The target is 14 kDa phosphohistidine phosphatase.

Target sequence: MADLLHKVTDVEIDPDGKFKYILVRVKVKNGTDHKDIVRGTKSAEYHNHIFEKVNPAMEALGLECSCLGGGKIEHNSKEKKLRVFGESTGYGKADHAVTVEKLKLVFKDYEITWSDDKK

Starting antibody Fv, numbered sequentially along each chain: VH: QVQLVQSGAEVKKPGSSVKVSCKASGGNVNNLVISWVRQAPGQGLEYLGEVNPKLDKTNYNKKFKGRVTITADKSTSTAYMELSSLRSEDTAVYYCARGRPGDGPYFYYNMYWGQGTMVTVSS VL: DVVMTQSPLSLPVTLGQPASISCRSSQSLVDKYGYNFLNWFQQRPGQSPRRLIYKGSDRDSGVPDRFSGSGSGTDFTLKISRVEAEDVGVYYCMQTFQDPLTFGQGTKLEIK

Structure prediction before any mutation:
């Protein structure tokens, strides 16, 4: 149901640091409704660790997930800066432009940039 | 509930090639790695290689030195393994198996296996 | 290539008794975070392999709790606390830490 998608938070990332992230498409099982969500955390040693936490939580809500790719986020909350870059070797590079647009909706007054660089 | 269904048994002559198919159903193929493993009669398991269909990336066991080619067709959710220059010692059951991709070493290799395809090489 | 050595290769067991299978790797399979890249598979007669254990010790969904995996680094053990008739088959360890993926020789479990 479309109401289930509204209960899924669009962006969940750590407040500070450089960490892995994934872009995930969440779909209603018996419909065409979907949205893309951003998930990133320092506690993930591998991009798959993030997906393995997200996927069961969405399945419990009756939703389906697919990973659209990954990368890294550098979050500096003091300077209000976010940088989105890199890739996942297993999931591929996320569309960082999409990720940035989603971050802008949550992190107002931030300087948010992206690149294809690995750094 | 993802199922892997393989093509049927084959009998081949030495020097020829065989192409085995592996169709994945009930799952999202974009998040799968399809690996190939064989088992000669009465013997153990041997890894041939794998494909990540989303990235169109393959990896091959160097033991087969260019005799194996692994491909995938995302539109049909089907992976293929082709083995060329067949010899009698290539007689085996060929399995496809799936797991999830990840960075570095993968935790989730060969979670689910197809039913196997017997390939017999005889003159 | 990482060599995986299983012991014993043949394991006759009385129903209801414990069974233990050893797997040793020629190189460490533990990463800097403590994860072990070692899996155990069961192949019943005439069937495809079924994964029992991953990460050295984690049971797959639907695997009975009489199966347990232990060990770290280079030495791993699969234990069956009480063998049942349906446990007959060949057991394989497999490492996923180094390319290419490699399997142990197999351990054939039979009922005495």
């Amino acid at each position: 149901m479309a109401d289930l998608l509204h209960k899924v938070t669009d962006v969940e990332i750590d407040p500070d640091g450089k960490f892995k992230y994934i872009l995930v498409r969440v779909k209603v099982k018996n419909g065409t409704d979907h949205k893309d969500i951003v998930r990133g955390t320092k506690s993930a040693e591998y991009h798959n660790h993030i997906f393995e936490k997200v996927n069961p939580a969405m399945e419990a809500l009756g939703l389906e997930c697919s990973c659209l790719g990954g990368g890294k986020i550098e979050h500096n909350s003091k300077e209000k800066k976010l940088r989105v870059f890199g890739e996942s070797t297993g999931y591929g590079k996320a569309d960082h432009a999409v990720t940035v647009e989603k971050l802008k909706l949550v992190f107002k007054d931030y300087e948010i940039t992206w690149s294809d660089d690995k750094k | 509930q993802v199922q892997l269904v393989q093509s049927g048994a084959e009998v081949k002559k030495p020097g020829s090639s065989v192409k085995v198919s592996c169709k994945a159903s009930g799952g999202n193929v974009n998040n799968l790695v399809i690996s190939w493993v064989r088992q000669a009669p009465g013997q153990g398991l041997e890894y041939l290689g794998e494909v990540n269909p989303k990235l169109d990336k393959t990896n091959y066991n160097k033991k087969f030195k260019g005799r194996v080619t692994i491909t995938a067709d995302k539109s049909t959710s089907t992976a293929y393994m082709e083995l060329s220059s067949l010899r009698s010692e290539d007689t085996a059951v060929y399995y496809c198996a799936r797991g999830r991709p990840g960075d570095g070493p993968y935790f989730y290799y060969n979670m689910y296996w197809g039913q196997g395809t017997m390939v017999t090489v005889s003159s | 290539d990482v060599v995986m050595t299983q012991s014993p290769l043949s394991l006759p067991v009385t129903l209801g008794q414990p069974a233990s299978i050893s797997c040793r790797s020629s190189q460490s399979l533990v990463d800097k975070y403590g994860y072990n890249f070692l899996n155990w598979f069961q192949q019943r007669p005439g069937q495809s392999p079924r994964r029992l254990i991953y990460k050295g010790s984690d049971r797959d969904s639907g695997v009975p709790d009489r199966f347990s995996g232990s060990g770290s680094g280079t030495d791993f053990t699969l234990k069956i606390s009480r063998v049942e008739a349906e446990d007959v088959g060949v057991y394989y360890c497999m490492q996923t830490f180094q390319d290419p993926l490699t399997f142990g020789q197999g351990t054939k479990l039979e009922i005495k």

All structures and binding outcomes here are computed predictions, not experimental measurements.

## Step 1: heavy Leu55Ile

Heavy Leu55, in CDR-H2, rests against target Gly90 and Gly92. Following Leu55Ile, predicted binding is essentially unaltered, and the starting design remains the parent, the best design so far. Isoleucine touches only target Gly90, and heavy Asn31 and Pro101 lose contact with target Cys67 and Gly90, respectively. The site appears to tolerate either aliphatic shape.

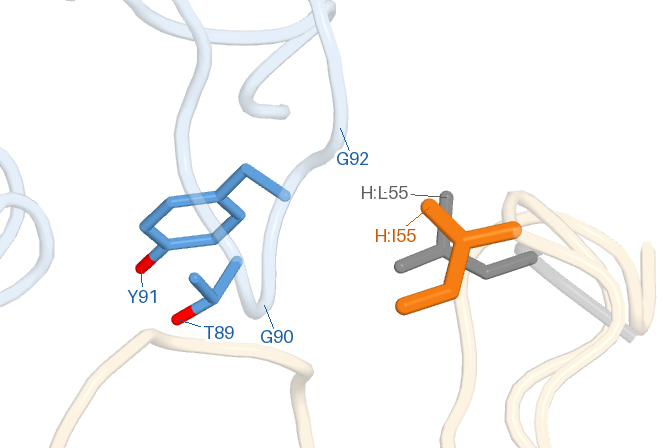
Heavy Leu55Ile beside target Gly90 and Gly92, with the old side chain gray, the new one orange and target residues blue. Each close-up shows one of several predicted models, with close polar atoms joined by dashes; a bond that most other predictions lack is treated as absent in the text.

## Step 2: heavy Asp103Met

Heavy Asp103, in CDR-H3, lies against target Tyr46 and His47 and hydrogen-bonds to His47 and Ser88. Judged against the parent, the Asp103Met variant's predicted hold on the target is far looser. No reliable binding arrangement emerges, probably because methionine cannot replace the carboxylate's hydrogen bonds.

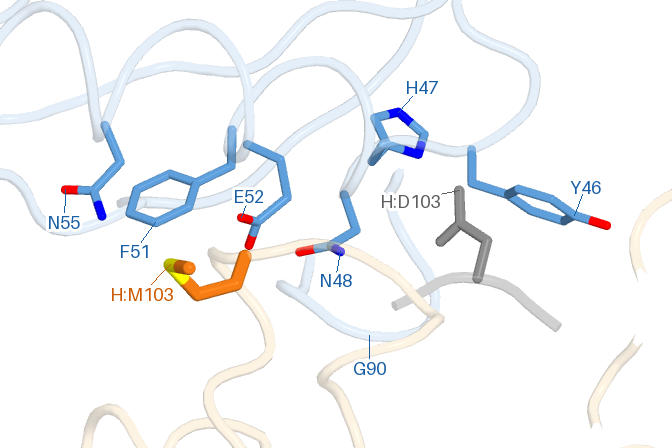
Heavy Asp103Met, overlaid on the parent's pose near target Tyr46, His47 and Asn48.

## Step 3: heavy Gly102Leu

Heavy Gly102, in CDR-H3, only grazes target Asn48 and Gly90. Gly102Leu registers as a large predicted regression from the parent. The variant cannot be placed with confidence, but leucine's branched side chain may fit poorly in this loop conformation.

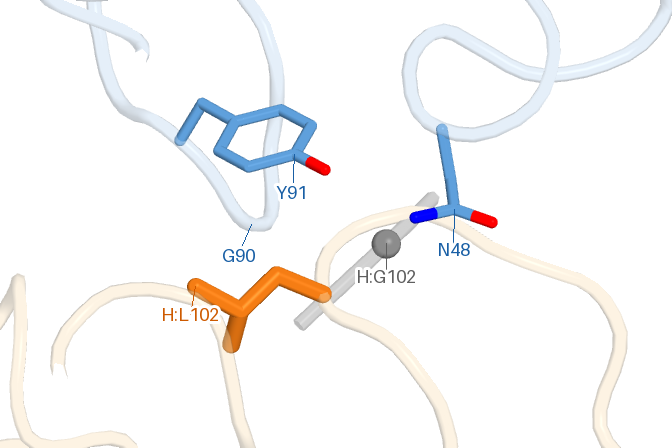
Heavy Gly102Leu near target Asn48, Gly90 and Tyr91.

## Step 4: heavy Asp103Thr

Threonine replaces the heavy-chain aspartate that bonds to target His47 and Ser88. The Asp103Thr variant, set against the parent, is predicted to be a much weaker binder. Its placement is uncertain. Polarity alone seems insufficient here, as a hydroxyl offers neither the charge nor the geometry of a carboxylate.

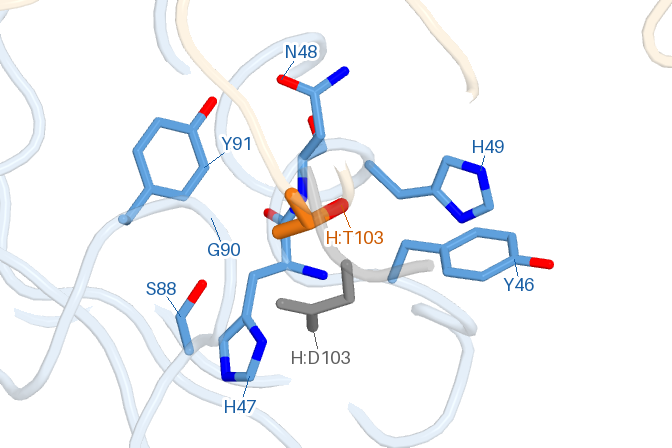
Heavy Asp103Thr, overlaid on the parent's pose near target Tyr46, His47 and Ser88.

## Step 5: light Tyr33Arg

Light Tyr33, in CDR-L1, leans on target Glu45. By the model's reckoning, the Tyr33Arg variant is a much stronger binder, and it becomes the parent.

Arginine lies against target His49, while heavy Asp103 gains hydrogen bonds to target Asn48 and Gly90. Heavy Phe107 and light Tyr35 leave target His49, and heavy Arg100 leaves target Phe51. A positive charge may suit the neighborhood of target Glu45, but no salt bridge appears, so the benefit could instead come from better seating of CDR-H3.

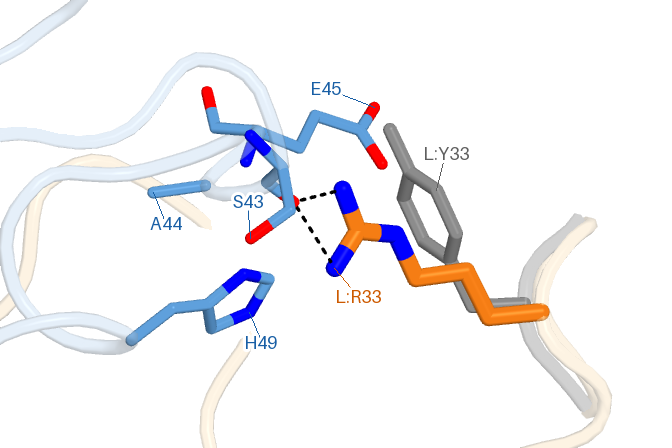
Light Tyr33Arg near target Glu45 and His49, with the previous binder overlaid on the new pose.

## Step 6: heavy Phe107His

In the new parent, heavy Phe107 of CDR-H3 contacts target Glu52. Following Phe107His, predicted binding is reduced. Histidine finds no lasting contact, although heavy Arg100 gains a salt bridge to target Glu52 and heavy Tyr106 meets target Tyr46. These gains apparently do not make up for losing the larger, more hydrophobic ring.

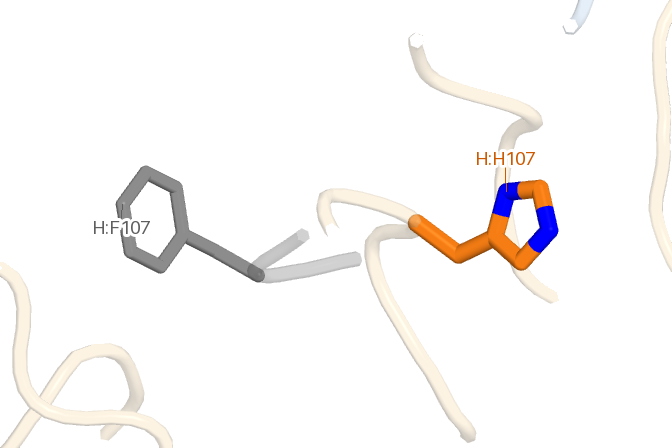
Heavy Phe107His, with the parent overlaid on the new pose and no target residue near enough to draw.

## Step 7: heavy Tyr108Gly

Heavy Tyr108, also in CDR-H3, likewise rests on target Glu52. Judged against the parent, the Tyr108Gly variant's modelled hold is far looser. Glycine hardly reaches that glutamate, and heavy Pro101 and Asp103 lose contacts too, while heavy Asn30 and light Lys32 gain some. Exchanging a ring for flexible glycine may unsettle the whole loop.

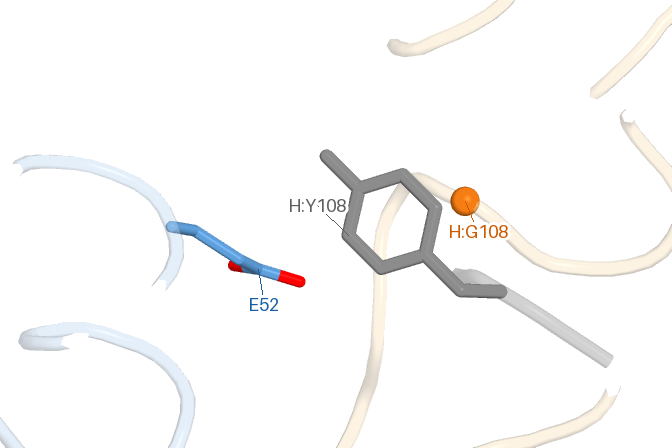
Heavy Tyr108Gly beside target Glu52.

## Step 8: heavy Asp103Leu

Heavy Asp103 now hydrogen-bonds to target His47, Asn48, Ser88, Thr89 and Gly90. Asp103Leu comes out as a large regression in predicted binding, with no dependable pose. Leucine resembles aspartate in shape but has a nonpolar side chain, which suggests that filling the space is not enough.

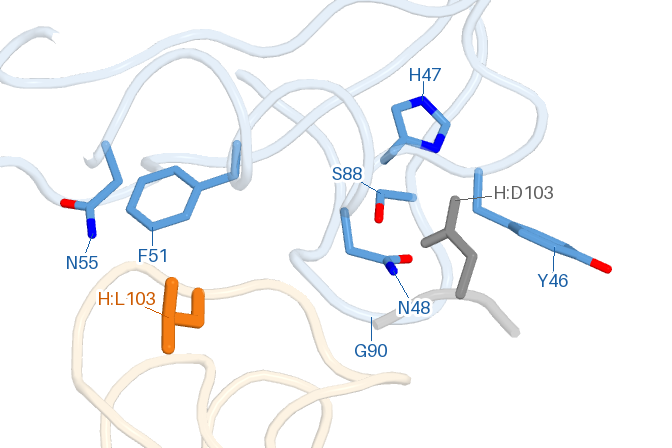
Heavy Asp103Leu, overlaid on the parent's pose near target His47, Asn48 and Ser88.

## Step 9: light Lys32His

Light Lys32, in CDR-L1, just brushes target Glu45. The Lys32His variant, set against the parent, is computed to be a far weaker binder. Its position on the target is unresolved. So faint a contact does not explain the drop, though mostly neutral histidine may forfeit a longer-range attraction to the glutamate.

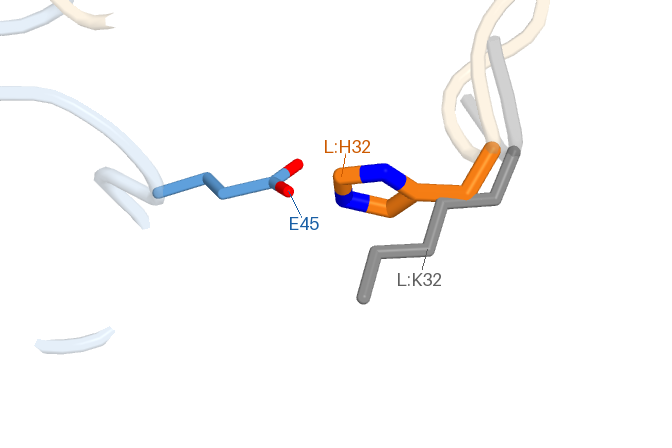
Light Lys32His, overlaid on the parent's pose near target Glu45.

## Step 10: heavy Gly104Pro

Heavy Gly104, in CDR-H3, makes only glancing contact with target Tyr46 and Asn48. By the model's reckoning, the Gly104Pro variant binds much more weakly than the parent. Proline meets target Thr89 and heavy Arg100 forms a salt bridge with target Glu52, but heavy Asp103 loses contacts with target His47 and Asn48. The constrained backbone probably pulls this neighboring aspartate out of position.

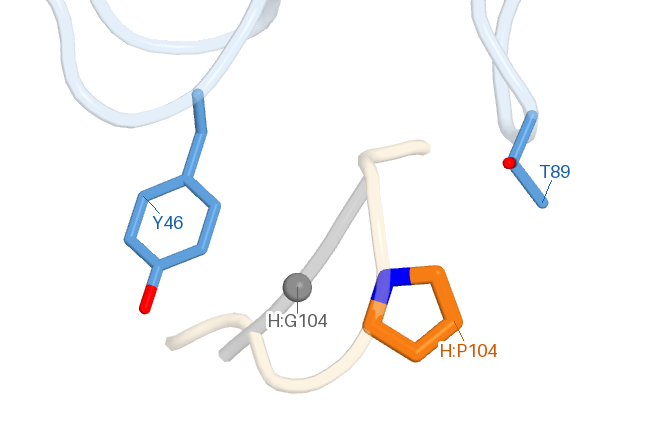
Heavy Gly104Pro near target Tyr46 and Thr89.

## Step 11: heavy Gly104Ile

Isoleucine replaces the same glycine, which skims target Tyr46 and Asn48. Following Gly104Ile, predicted binding is sharply reduced, and no trustworthy pose is found. Together with the proline result, this suggests that the position needs glycine's small size or backbone freedom.

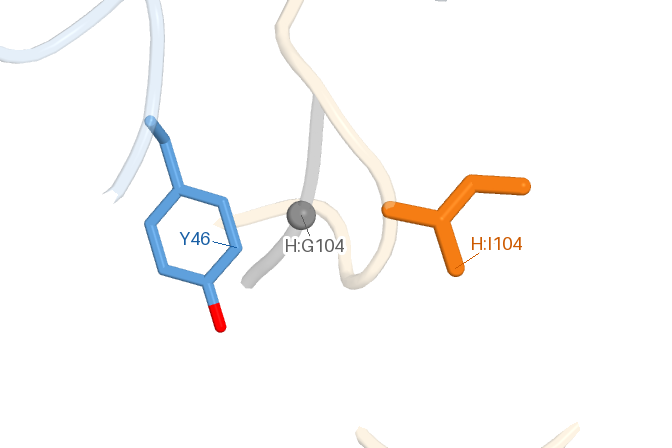
Heavy Gly104Ile beside target Tyr46.

## Step 12: heavy Lys57Asp/Pro101Ser/Gly102Ser/Tyr108Asn

Heavy Lys57, in CDR-H2, hydrogen-bonds to the backbone of target Thr89. Heavy Pro101 and Tyr108 contact target Tyr91 and Glu52, respectively, and heavy Gly102 grazes target Asn48 and Gly90. Judged against the parent, this variant's predicted hold is far looser. It has no reliable placement. Charge reversal and lost ring packing are both plausible causes, but the mutations' effects cannot be separated.

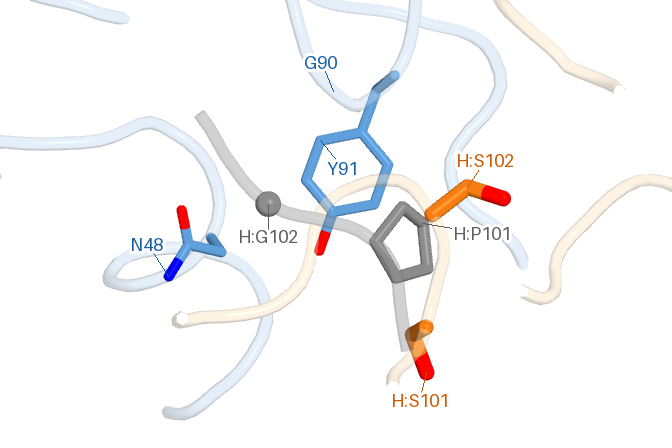
Heavy Pro101Ser/Gly102Ser, overlaid on the parent's pose near target Asn48, Gly90 and Tyr91.

## Step 13: heavy Gly102Leu

This mutation recurs on the parent carrying light Arg33, where heavy Gly102 still lightly touches target Asn48 and Gly90. Gly102Leu registers as a large predicted regression, again without a settled pose. The light-chain change apparently does nothing to accommodate leucine.

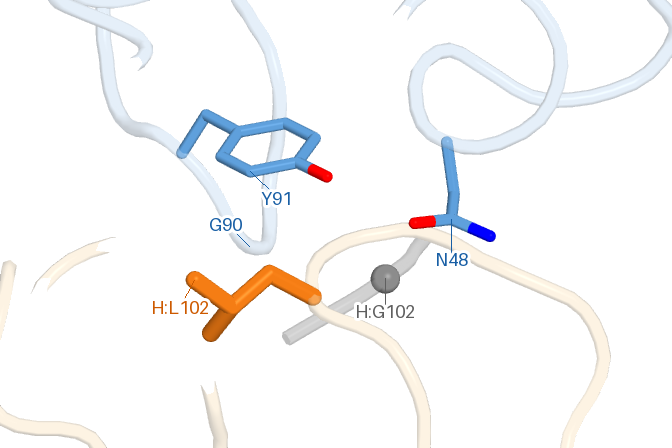
Heavy Gly102Leu beside target Asn48, Gly90 and Tyr91.

## Step 14: heavy Ile34Phe, light Arg33Tyr/Phe97Leu/Asp99Tyr

Light Arg33 contacts target His49, whereas heavy Ile34 in CDR-H1 and light Phe97 and Asp99 in CDR-L3 have no consistent target contact. The combined variant, set against the parent, is a stronger predicted binder, and all four mutations carry forward.

The pose shifts, and the restored light Tyr33 lies against target Glu45 and Tyr46. Heavy Asn30 gains contacts with target Glu64 and Ser66, and heavy Lys54 with target Leu68, while heavy Asp103 loses its bonds to target Asn48, Thr89 and Gly90. The other three new residues still make no steady contact and may act by reshaping the loops. No single mutation can be credited.

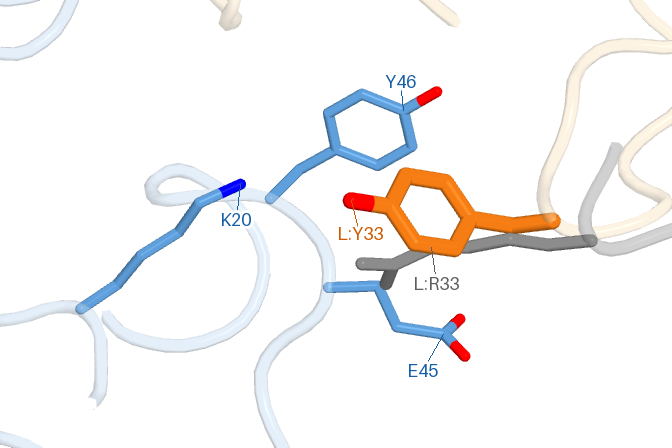
Light Arg33Tyr near target Lys20, Glu45 and Tyr46, with the previous binder overlaid on the new pose.

## Step 15: heavy Gly102Met

In the shifted pose, heavy Gly102 shares a backbone hydrogen bond with target Gly90. By the model's reckoning, the Gly102Met variant is a stronger binder, and it becomes the parent.

Methionine keeps that bond and adds packing against target Tyr46 and Asn48. The heavy Gly104 backbone gains a bond to target Thr89, while heavy Arg100 and Tyr108 release target Glu52. A flexible, unbranched side chain may fit where leucine does not, but leucine was tested on earlier parents, so the shifted pose could also matter.

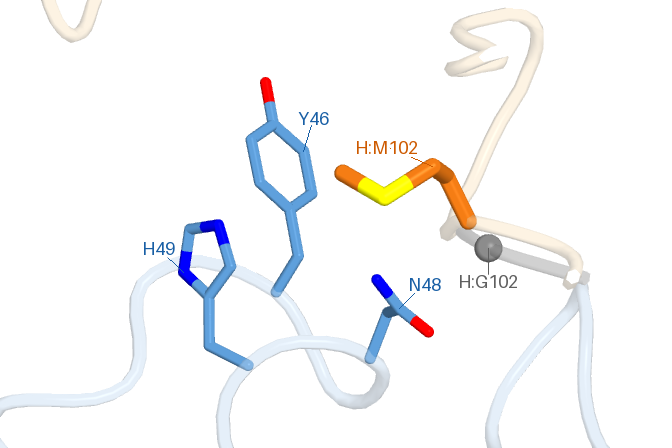
Heavy Gly102Met near target Tyr46, Asn48 and His49.

## Step 16: heavy Asn28Gly/Asn30Tyr/Asp103Thr, light Tyr33Asp

In CDR-H1, heavy Asn28 hydrogen-bonds to target Asn55 and Cys65, and heavy Asn30 to target Glu64 and Cys65. Heavy Asp103 bonds to target His47 and Ser88, and light Tyr33 covers target Glu45 and Tyr46. Following these four mutations, predicted binding is greatly reduced, and the pose is uncertain. Heavy Asp103Thr, damaging alone in step 4, may be enough to explain this, though light Asp33 could also repel target Glu45.

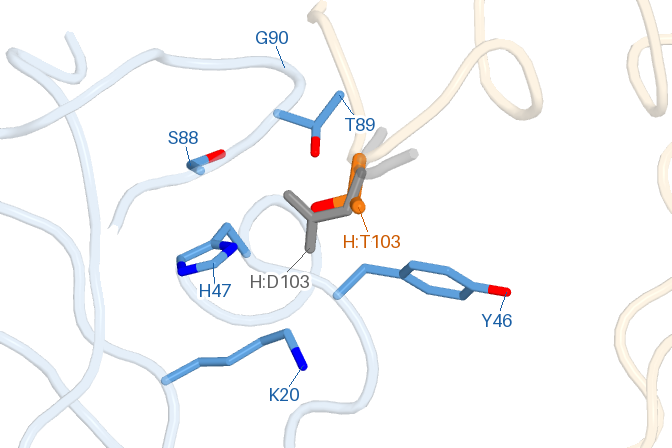
Heavy Asp103Thr near target Tyr46, His47 and Ser88.

## Step 17: heavy Pro101Ala

Heavy Pro101, in CDR-H3, sits against target Gly90 and Tyr91. Pro101Ala comes out as a large predicted regression from the parent. Alanine reaches only target Gly90, and hydrogen bonds disappear between heavy Asn30 and target Cys65 and between heavy Gly104 and target Thr89. Proline probably supplies both a surface for the target's tyrosine and a restraint on the loop.

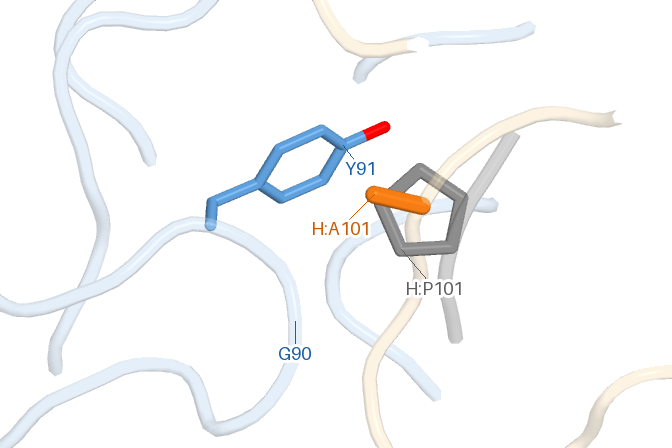
Heavy Pro101Ala beside target Gly90 and Tyr91.

## The final design and what the target wants

The best design overall comes from step 15 and is predicted to bind far better than the start, with a confidently modelled interface. It carries heavy Ile34Phe/Gly102Met and light Phe97Leu/Asp99Tyr.

Final sequence: VH: QVQLVQSGAEVKKPGSSVKVSCKASGGNVNNLVFSWVRQAPGQGLEYLGEVNPKLDKTNYNKKFKGRVTITADKSTSTAYMELSSLRSEDTAVYYCARGRPMDGPYFYYNMYWGQGTMVTVSS VL: DVVMTQSPLSLPVTLGQPASISCRSSQSLVDKYGYNFLNWFQQRPGQSPRRLIYKGSDRDSGVPDRFSGSGSGTDFTLKISRVEAEDVGVYYCMQTLQYPLTFGQGTKLEIK

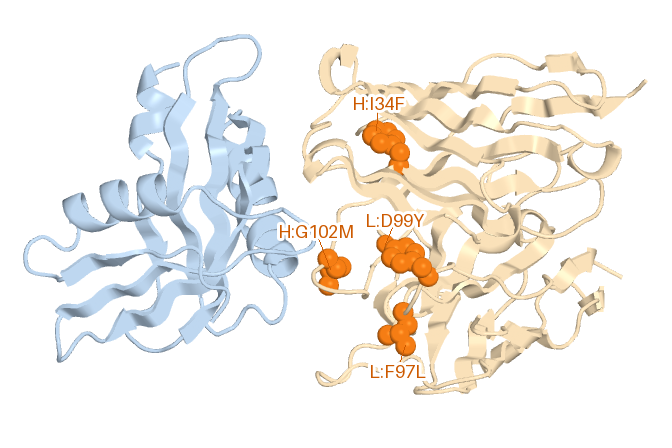
The final complex, with the target pale blue, the binder pale orange and side chains that differ from the start as orange spheres.

The predictions favor an interface centered on heavy positions 101 to 104: proline against target Tyr91, methionine against target Tyr46 and Asn48, aspartate bonded to target His47 and Ser88, and then glycine. Around this core, heavy Asn28, Asn30 and Asn31 hydrogen-bond to the target strand spanning Glu64 to Cys67, and heavy position 55 accepts leucine or isoleucine. Near target Glu45 and His49, the predictions favor light Lys32, followed by arginine or tyrosine depending on the accompanying mutations.

They argue against hydrophobic residues or threonine at heavy 103, leucine at heavy 102, alanine at heavy 101, and proline or isoleucine at heavy 104. Heavy Phe107 and Tyr108 also look worth keeping, since replacing them weakens predicted binding in an earlier parent, although neither contacts the target steadily in the final model.